Variants of a nanobody against a Mut7-C RNAse domain-containing protein

The target is a Mut7-C RNAse domain-containing protein from Pseudomonadota: MAPMPATTQMPLLFCDAMLASLARWLRAAGYDTSLAPASATDRAVLDTCRAQSRIVLTRDRHLAAHAGVCVHARLLAADRLDAQAVELTAALGIDWTRAPFSRCLLDNTPLHEATEQERQRVPPRARGLPGPFRACPLCGRLYWPGSHVRRMQSRLQQWHALARSTSPPG

The starting nanobody, numbered sequentially along its chain: QLQLVESGGGLVQAGGSMRLSCAASRNILSYALGWHRQAPGKQRELVAKIQYLSAGYADSVKGRFTISRDNTKNTVYLQMNSLKVEDTAVYYCAAADYSTGKLYWGQGTQVTVSS

Predicted starting complex, target first:
């Protein structure tokens, strides 16, 4: 059977517990990314990924080996975030600048434009900032372009640029 | 369109336990799930949430409440132990679509904790 074209929807991802920081950044870039709790067994992780058609991201060789039977898995060679970001672009086509801050970092839910009621929970000092103001519809966490969000957006841009500079020309 | 129906509420004495259920009209695998509550005169607050294998809780219920799900029955549960009068509220099941962010609510079930 021929491979599917690269024009399909964004990949669905599942990070094992050791990749909590990476999961947060994948969500910050707009990717649907689940994260295992530390107490999850390998079987629970693989069963969930199979049921949801998620790609397992891990550095655990045993988990990756068992996934090869039933679940698409990516064993990450890199151990630091900057290198993992480049590795994921090369392996999965992750675009770190595609949809920044479109998902809740805490629970993976797509964000919506903050309602007027939700904006009232923004500190008065921050209400004067340029938007967008976004909120998680499930947990209510607010996102706006304060220093933290801007710093993260710059890091996503840096990873985008780094991934391009390490690819062959052309 | 996702429909959510809560059940299991009622009257319980302080210190007691109760389990709420939320039946979904379709597969719940693509939703983040949660329980909210609204006490008389108070704003609705998130009590517990579950996404895949991870659960989170409000500080006021941590250690006493447990959220869980049964994907084969399309049902979300809230096990409430060591209940306090302050837990008296209408409890609402919520589901947020991972793809769109659209939020669905149940109609609520009353939990009353008597001293």

Every structure and binding outcome here is predicted rather than measured.

1. The first variant changes Y to F at position 52 and S to E at position 54 in the binder's CDR2. Y52 touches target S34, Q52 and R54, hydrogen bonding to the last, while S54 bonds to the target's L35 backbone. Here the mutations raise predicted binding, making this the current lead. F52 moves onto target F14, A36, P37 and T48, a largely nonpolar patch that probably suits a plain ring. E54 only grazes target L35, but binder L29 now meets target Q52, and binder Q51 bonds to target R27.

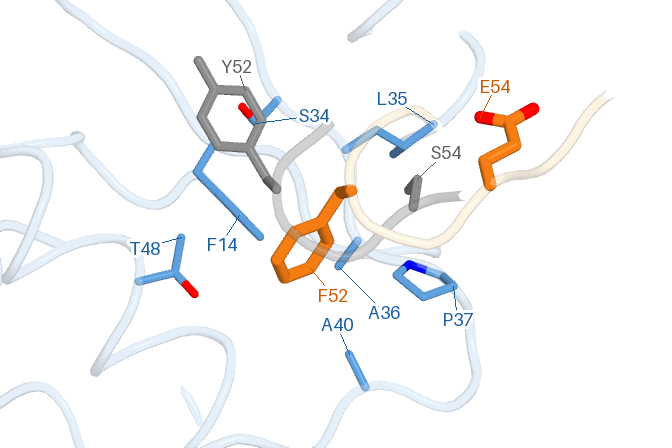
Y to F at position 52 and S to E at position 54, with old side chains gray, new ones orange, and target residues including F14, L35 and T48 blue. These views use one predicted model apiece and draw its polar contacts as dashes; some don't hold up in repeat predictions, and the text doesn't count them.

2. Next come Y to R at position 98 and L to E at position 103, in CDR3. Y98 touches target N108 and bonds through its backbone to target R103, while binder L103 rests on target P137 and L138. As modelled, this variant may well bind less tightly than the current lead. It has no reliable pose, but a carboxylate seems a poor match for proline and leucine.

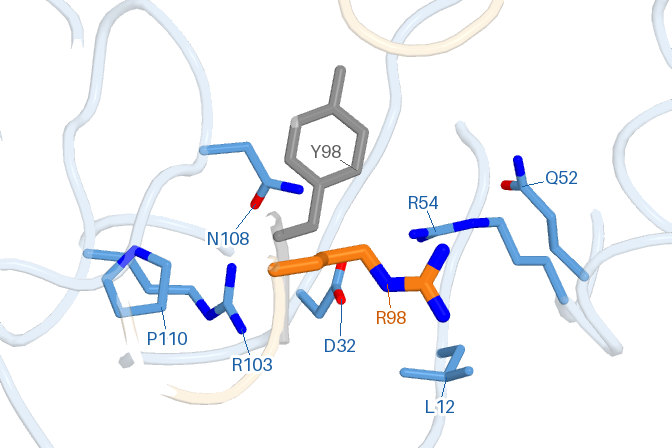
Y to R at position 98, near target R54, R103 and N108.

3. In CDR1, L goes to D at position 29 and L to M at position 33. L29 lies against target Q52 and bonds to it through its backbone, while L33 grazes target L138. With these mutations, the complex is predicted to form far less readily. No dependable pose emerges, though trading leucine's packing for a charge is a plausible cost.

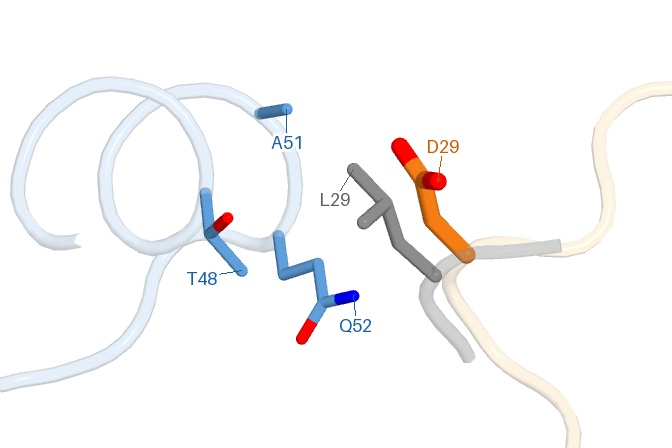
L to D at position 29, beside target T48, A51 and Q52.

4. This variant pairs L to P at position 29 with D to E at position 97. L29 contacts target Q52, and D97, in CDR3, brushes target P110. Modelling suggests far poorer binding. The new contacts are uncertain, but proline restricts the backbone and could disturb the hydrogen bond to target Q52.

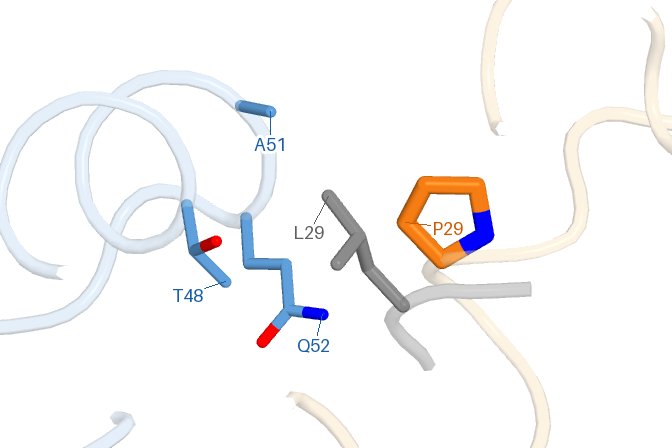
L to P at position 29, beside target T48, A51 and Q52.

5. Now L goes to G at position 29 and Q to L at position 51. L29 sits on target Q52, while Q51, in CDR2, touches target D107 and hydrogen bonds to target R27 and the L35 backbone. Here the pair lowers predicted binding. With no trustworthy pose, the reason is a guess: glycine has no side chain to pack, and leucine cannot replace glutamine's polar bonds.

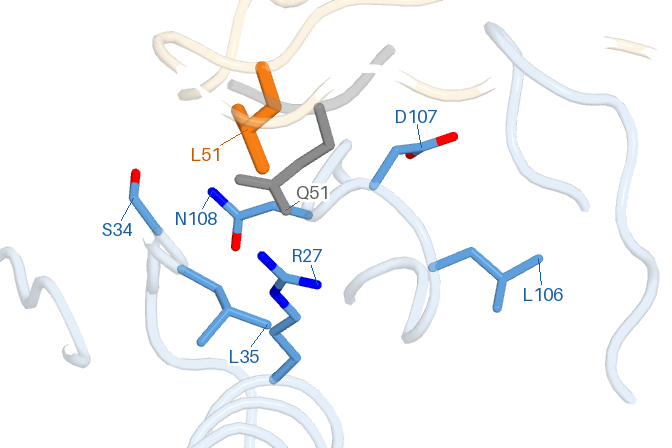
Q to L at position 51, among target R27, L35 and D107.

6. In CDR3, A goes to Y at position 94 and Y to D at position 98. A94 grazes target L138, and Y98 engages target R103 and N108. The variant is predicted to bind far less tightly than the current lead. Its placement is unresolved, but tyrosine may crowd position 94, or target D107 may repel the aspartate.

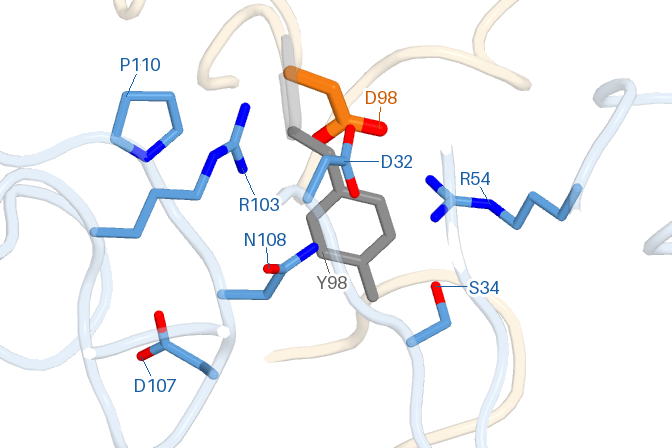
Y to D at position 98, near target R103, D107 and N108.

7. L to Q at position 29 comes with T to V at position 100. L29 leans on target Q52, and T100, in CDR3, just reaches target P110. If the binder takes both, the complex is expected to form far less readily. There is no firm pose, though a polar amide may be a poor substitute for leucine's nonpolar surface.

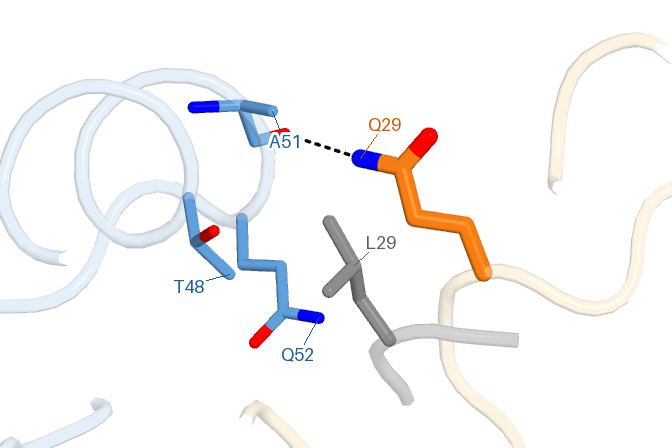
L to Q at position 29, beside target T48, A51 and Q52.

8. The mutations are L to Y at position 29 and A to E at position 96, the latter in CDR3. The old residues contact target Q52 and T109, respectively. The prediction points to far poorer binding. Both replacements may be too bulky, although no reliable structure shows this.

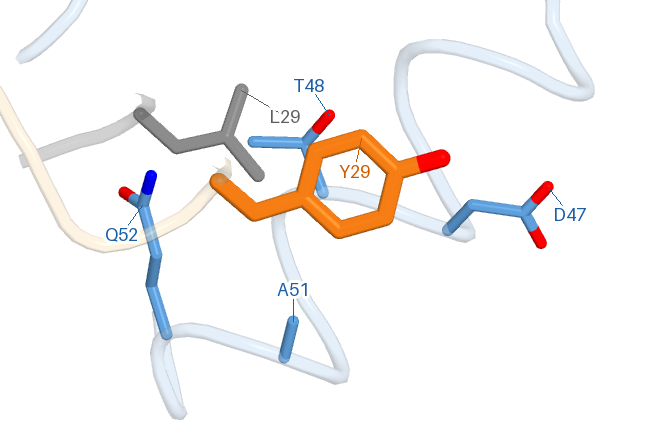
L to Y at position 29, near target D47, A51 and Q52.

9. In CDR2, K goes to F at position 49 and F to Y at position 52. K49 forms a salt bridge with target D107 and touches C139, while F52 occupies the patch around target F14. Here predicted binding rises greatly, and the variant becomes the current lead. F49 spreads over target L106, D107, L138 and C139, and Y52 touches target F14 and T48, hydrogen bonding to the latter. Burying nonpolar loop surface probably outweighs the lost salt bridge, but either mutation could contribute.

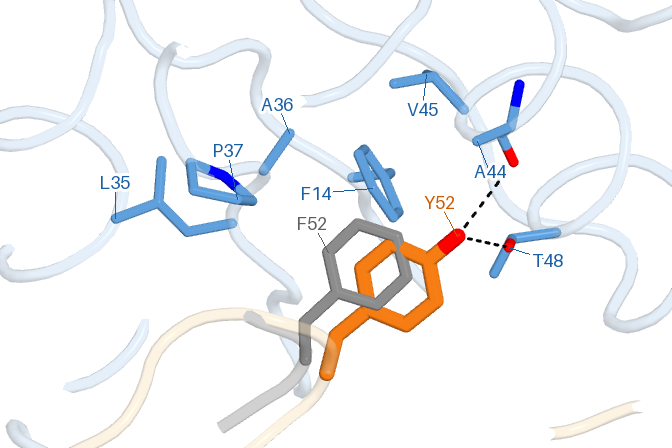
F to Y at position 52, among target F14, P37 and T48.

10. F to L at position 49 accompanies Y to W at position 98. F49 covers target L106, D107, L138 and C139, and Y98 meets target R103 and N108. As computed, this variant may well bind less tightly than the current lead. L49 keeps only target D107 and C139. W98 adds target S34, R54 and a bond to the D107 backbone, and binder A96 gains target L138. The reduced coverage at position 49 may outweigh those additions.

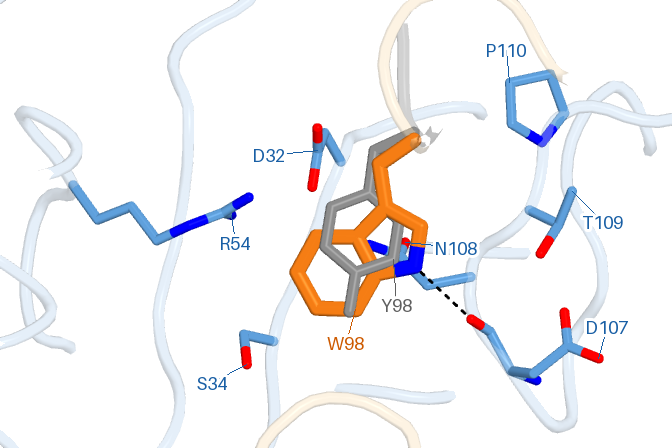
Y to W at position 98, near target S34, R54, D107 and N108.

11. Next are S to W at position 30, in CDR1, and T to I at position 100. The old residues only skim target Q52 and P110, respectively. With both mutations, the complex is predicted to form far less readily. W30 lies against target L12 and Q52, I100 still skims target P110, and binder Y52 loses its bond to target T48. The tryptophan may shift the binder, but the contacts hardly explain so large a drop.

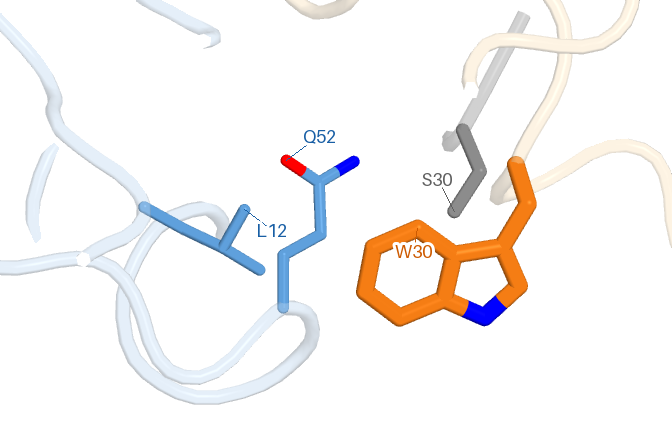
S to W at position 30, beside target L12 and Q52.

12. This variant has F to Y at position 49 and D to W at position 97. F49 spans the target's L106 and C139 loops, and D97 brushes target T109 and P110. Modelling suggests poorer binding. Y49 bonds to the target's L106 backbone but leaves L138 and C139, while W97 makes little contact. Small gains elsewhere come with lost contacts at binder Q51, Y52 and A96. Accommodating the hydroxyl may pull the ring off its nonpolar seat.

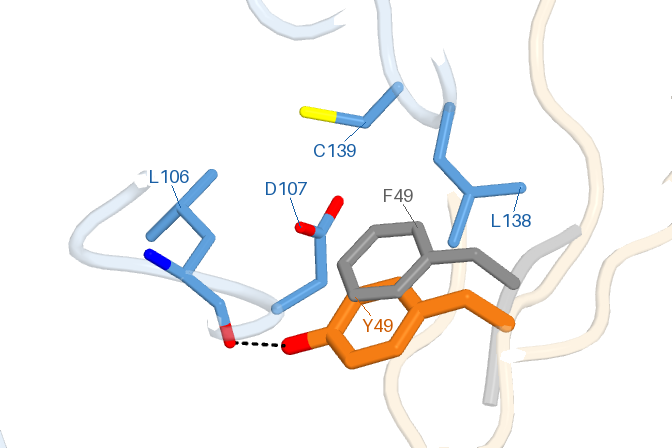
F to Y at position 49, among target L106, D107, L138 and C139.

13. F to K at position 49 is combined with A to F at position 96. F49 covers the same two target loops, and A96 sits against target T109. Here predicted binding falls sharply, with no credible pose. Losing the ring at 49 and crowding position 96 are both plausible causes.

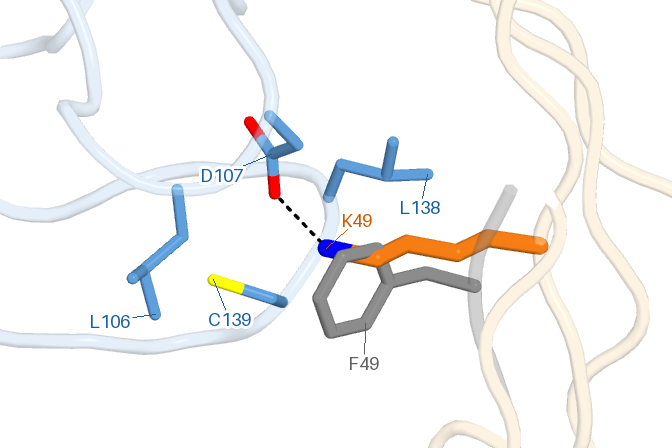
F to K at position 49, among target L106, D107, L138 and C139.

14. A goes to Q at position 32, in CDR1, and A to Y at position 94. Both alanines lightly touch target L138, and A32 also grazes target D107 and T109. The variant is expected to bind far less tightly than the current lead. It cannot be placed with confidence, perhaps because these sites have little room for larger side chains.

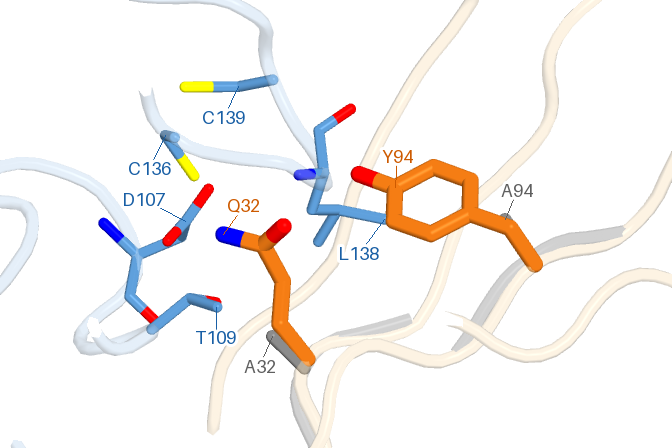
A to Q at position 32 and A to Y at position 94, laid onto the earlier design's pose near target D107, T109 and L138.

15. Y to F at position 52 comes with Y to T at position 98. Y52 touches target F14 and bonds to T48, while Y98 contacts target R103 and N108. If the binder takes both, the complex is expected to form more readily, and this becomes the current lead. F52 nestles among target F14, A36, P37, A44, V45 and T48. T98 gives up target N108 but keeps the backbone bond to R103. Broader nonpolar packing may repay the lost hydrogen bond, though neither mutation is tested alone.

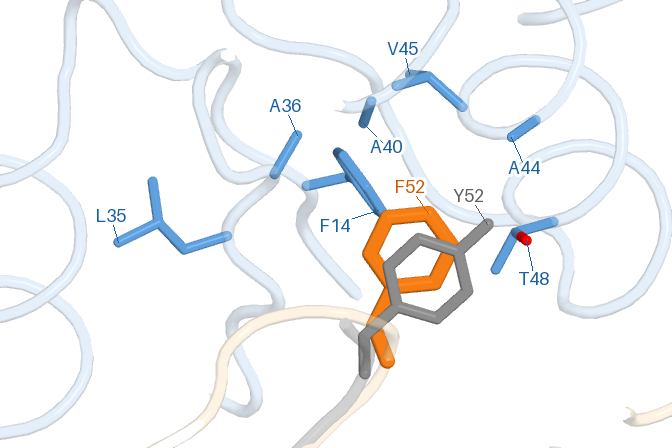
Y to F at position 52, among target F14, A44, V45 and T48.

16. In CDR2, F goes to Y at position 49 and L to Y at position 53. F49 contacts target L106, D107 and C139, and L53 rests on target P37. The prediction suggests far poorer binding. Y49 loses target D107, while Y53 adds target L35 and binder A96 gains target L138. Binder Q51 loses a bond to target S34, and F52 leaves target A44, so the larger residues may unsettle CDR2.

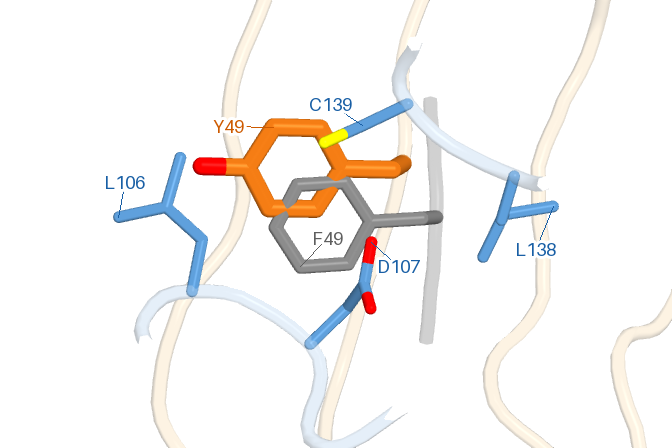
F to Y at position 49, beside target L106, D107, L138 and C139.

The best design overall is variant 15, which differs from the start by F49, F52, E54 and T98 and is predicted to bind far better: QLQLVESGGGLVQAGGSMRLSCAASRNILSYALGWHRQAPGKQRELVAFIQFLEAGYADSVKGRFTISRDNTKNTVYLQMNSLKVEDTAVYYCAAADTSTGKLYWGQGTQVTVSS

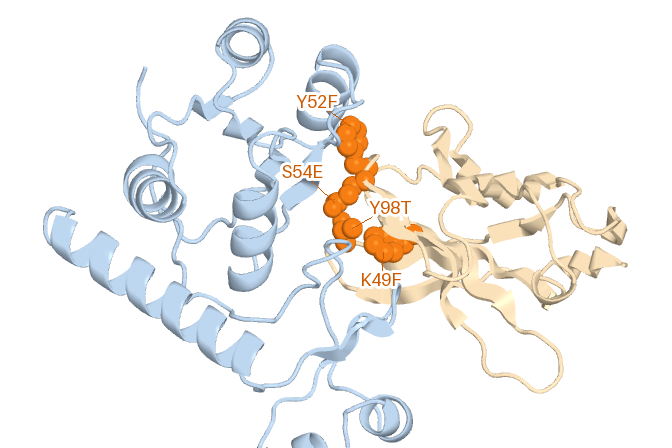
The final complex, with the target pale blue, the binder pale orange, and side chains that differ from the start as orange spheres.

The predictions favor an interface centered on the binder's CDR2. Phenylalanine at 49 covers target L106, D107 and C139, and variants replacing it with leucine, tyrosine or lysine all fare worse. Position 52 suits an aromatic ring against target F14 and the helix bearing T48, with phenylalanine in the best design and tyrosine also workable. Nearby, L53 rests on target P37, Q51 hydrogen bonds to target S34, and E54 forms salt bridges with target R24 and R27.

Around that core, the models favor keeping binder leucines at 29, 46 and 103, against target Q52, C139, and the P137 and L138 pair, respectively. Framework H36 bonds to the target's L138 backbone. Position 98 reaches target R103 through its backbone, so threonine suffices. The things to avoid are replacing binder L29, enlarging its alanines at 32, 94 and 96, and adding bulk merely to gain contacts. Because all mutations come in pairs, each of these preferences remains an inference.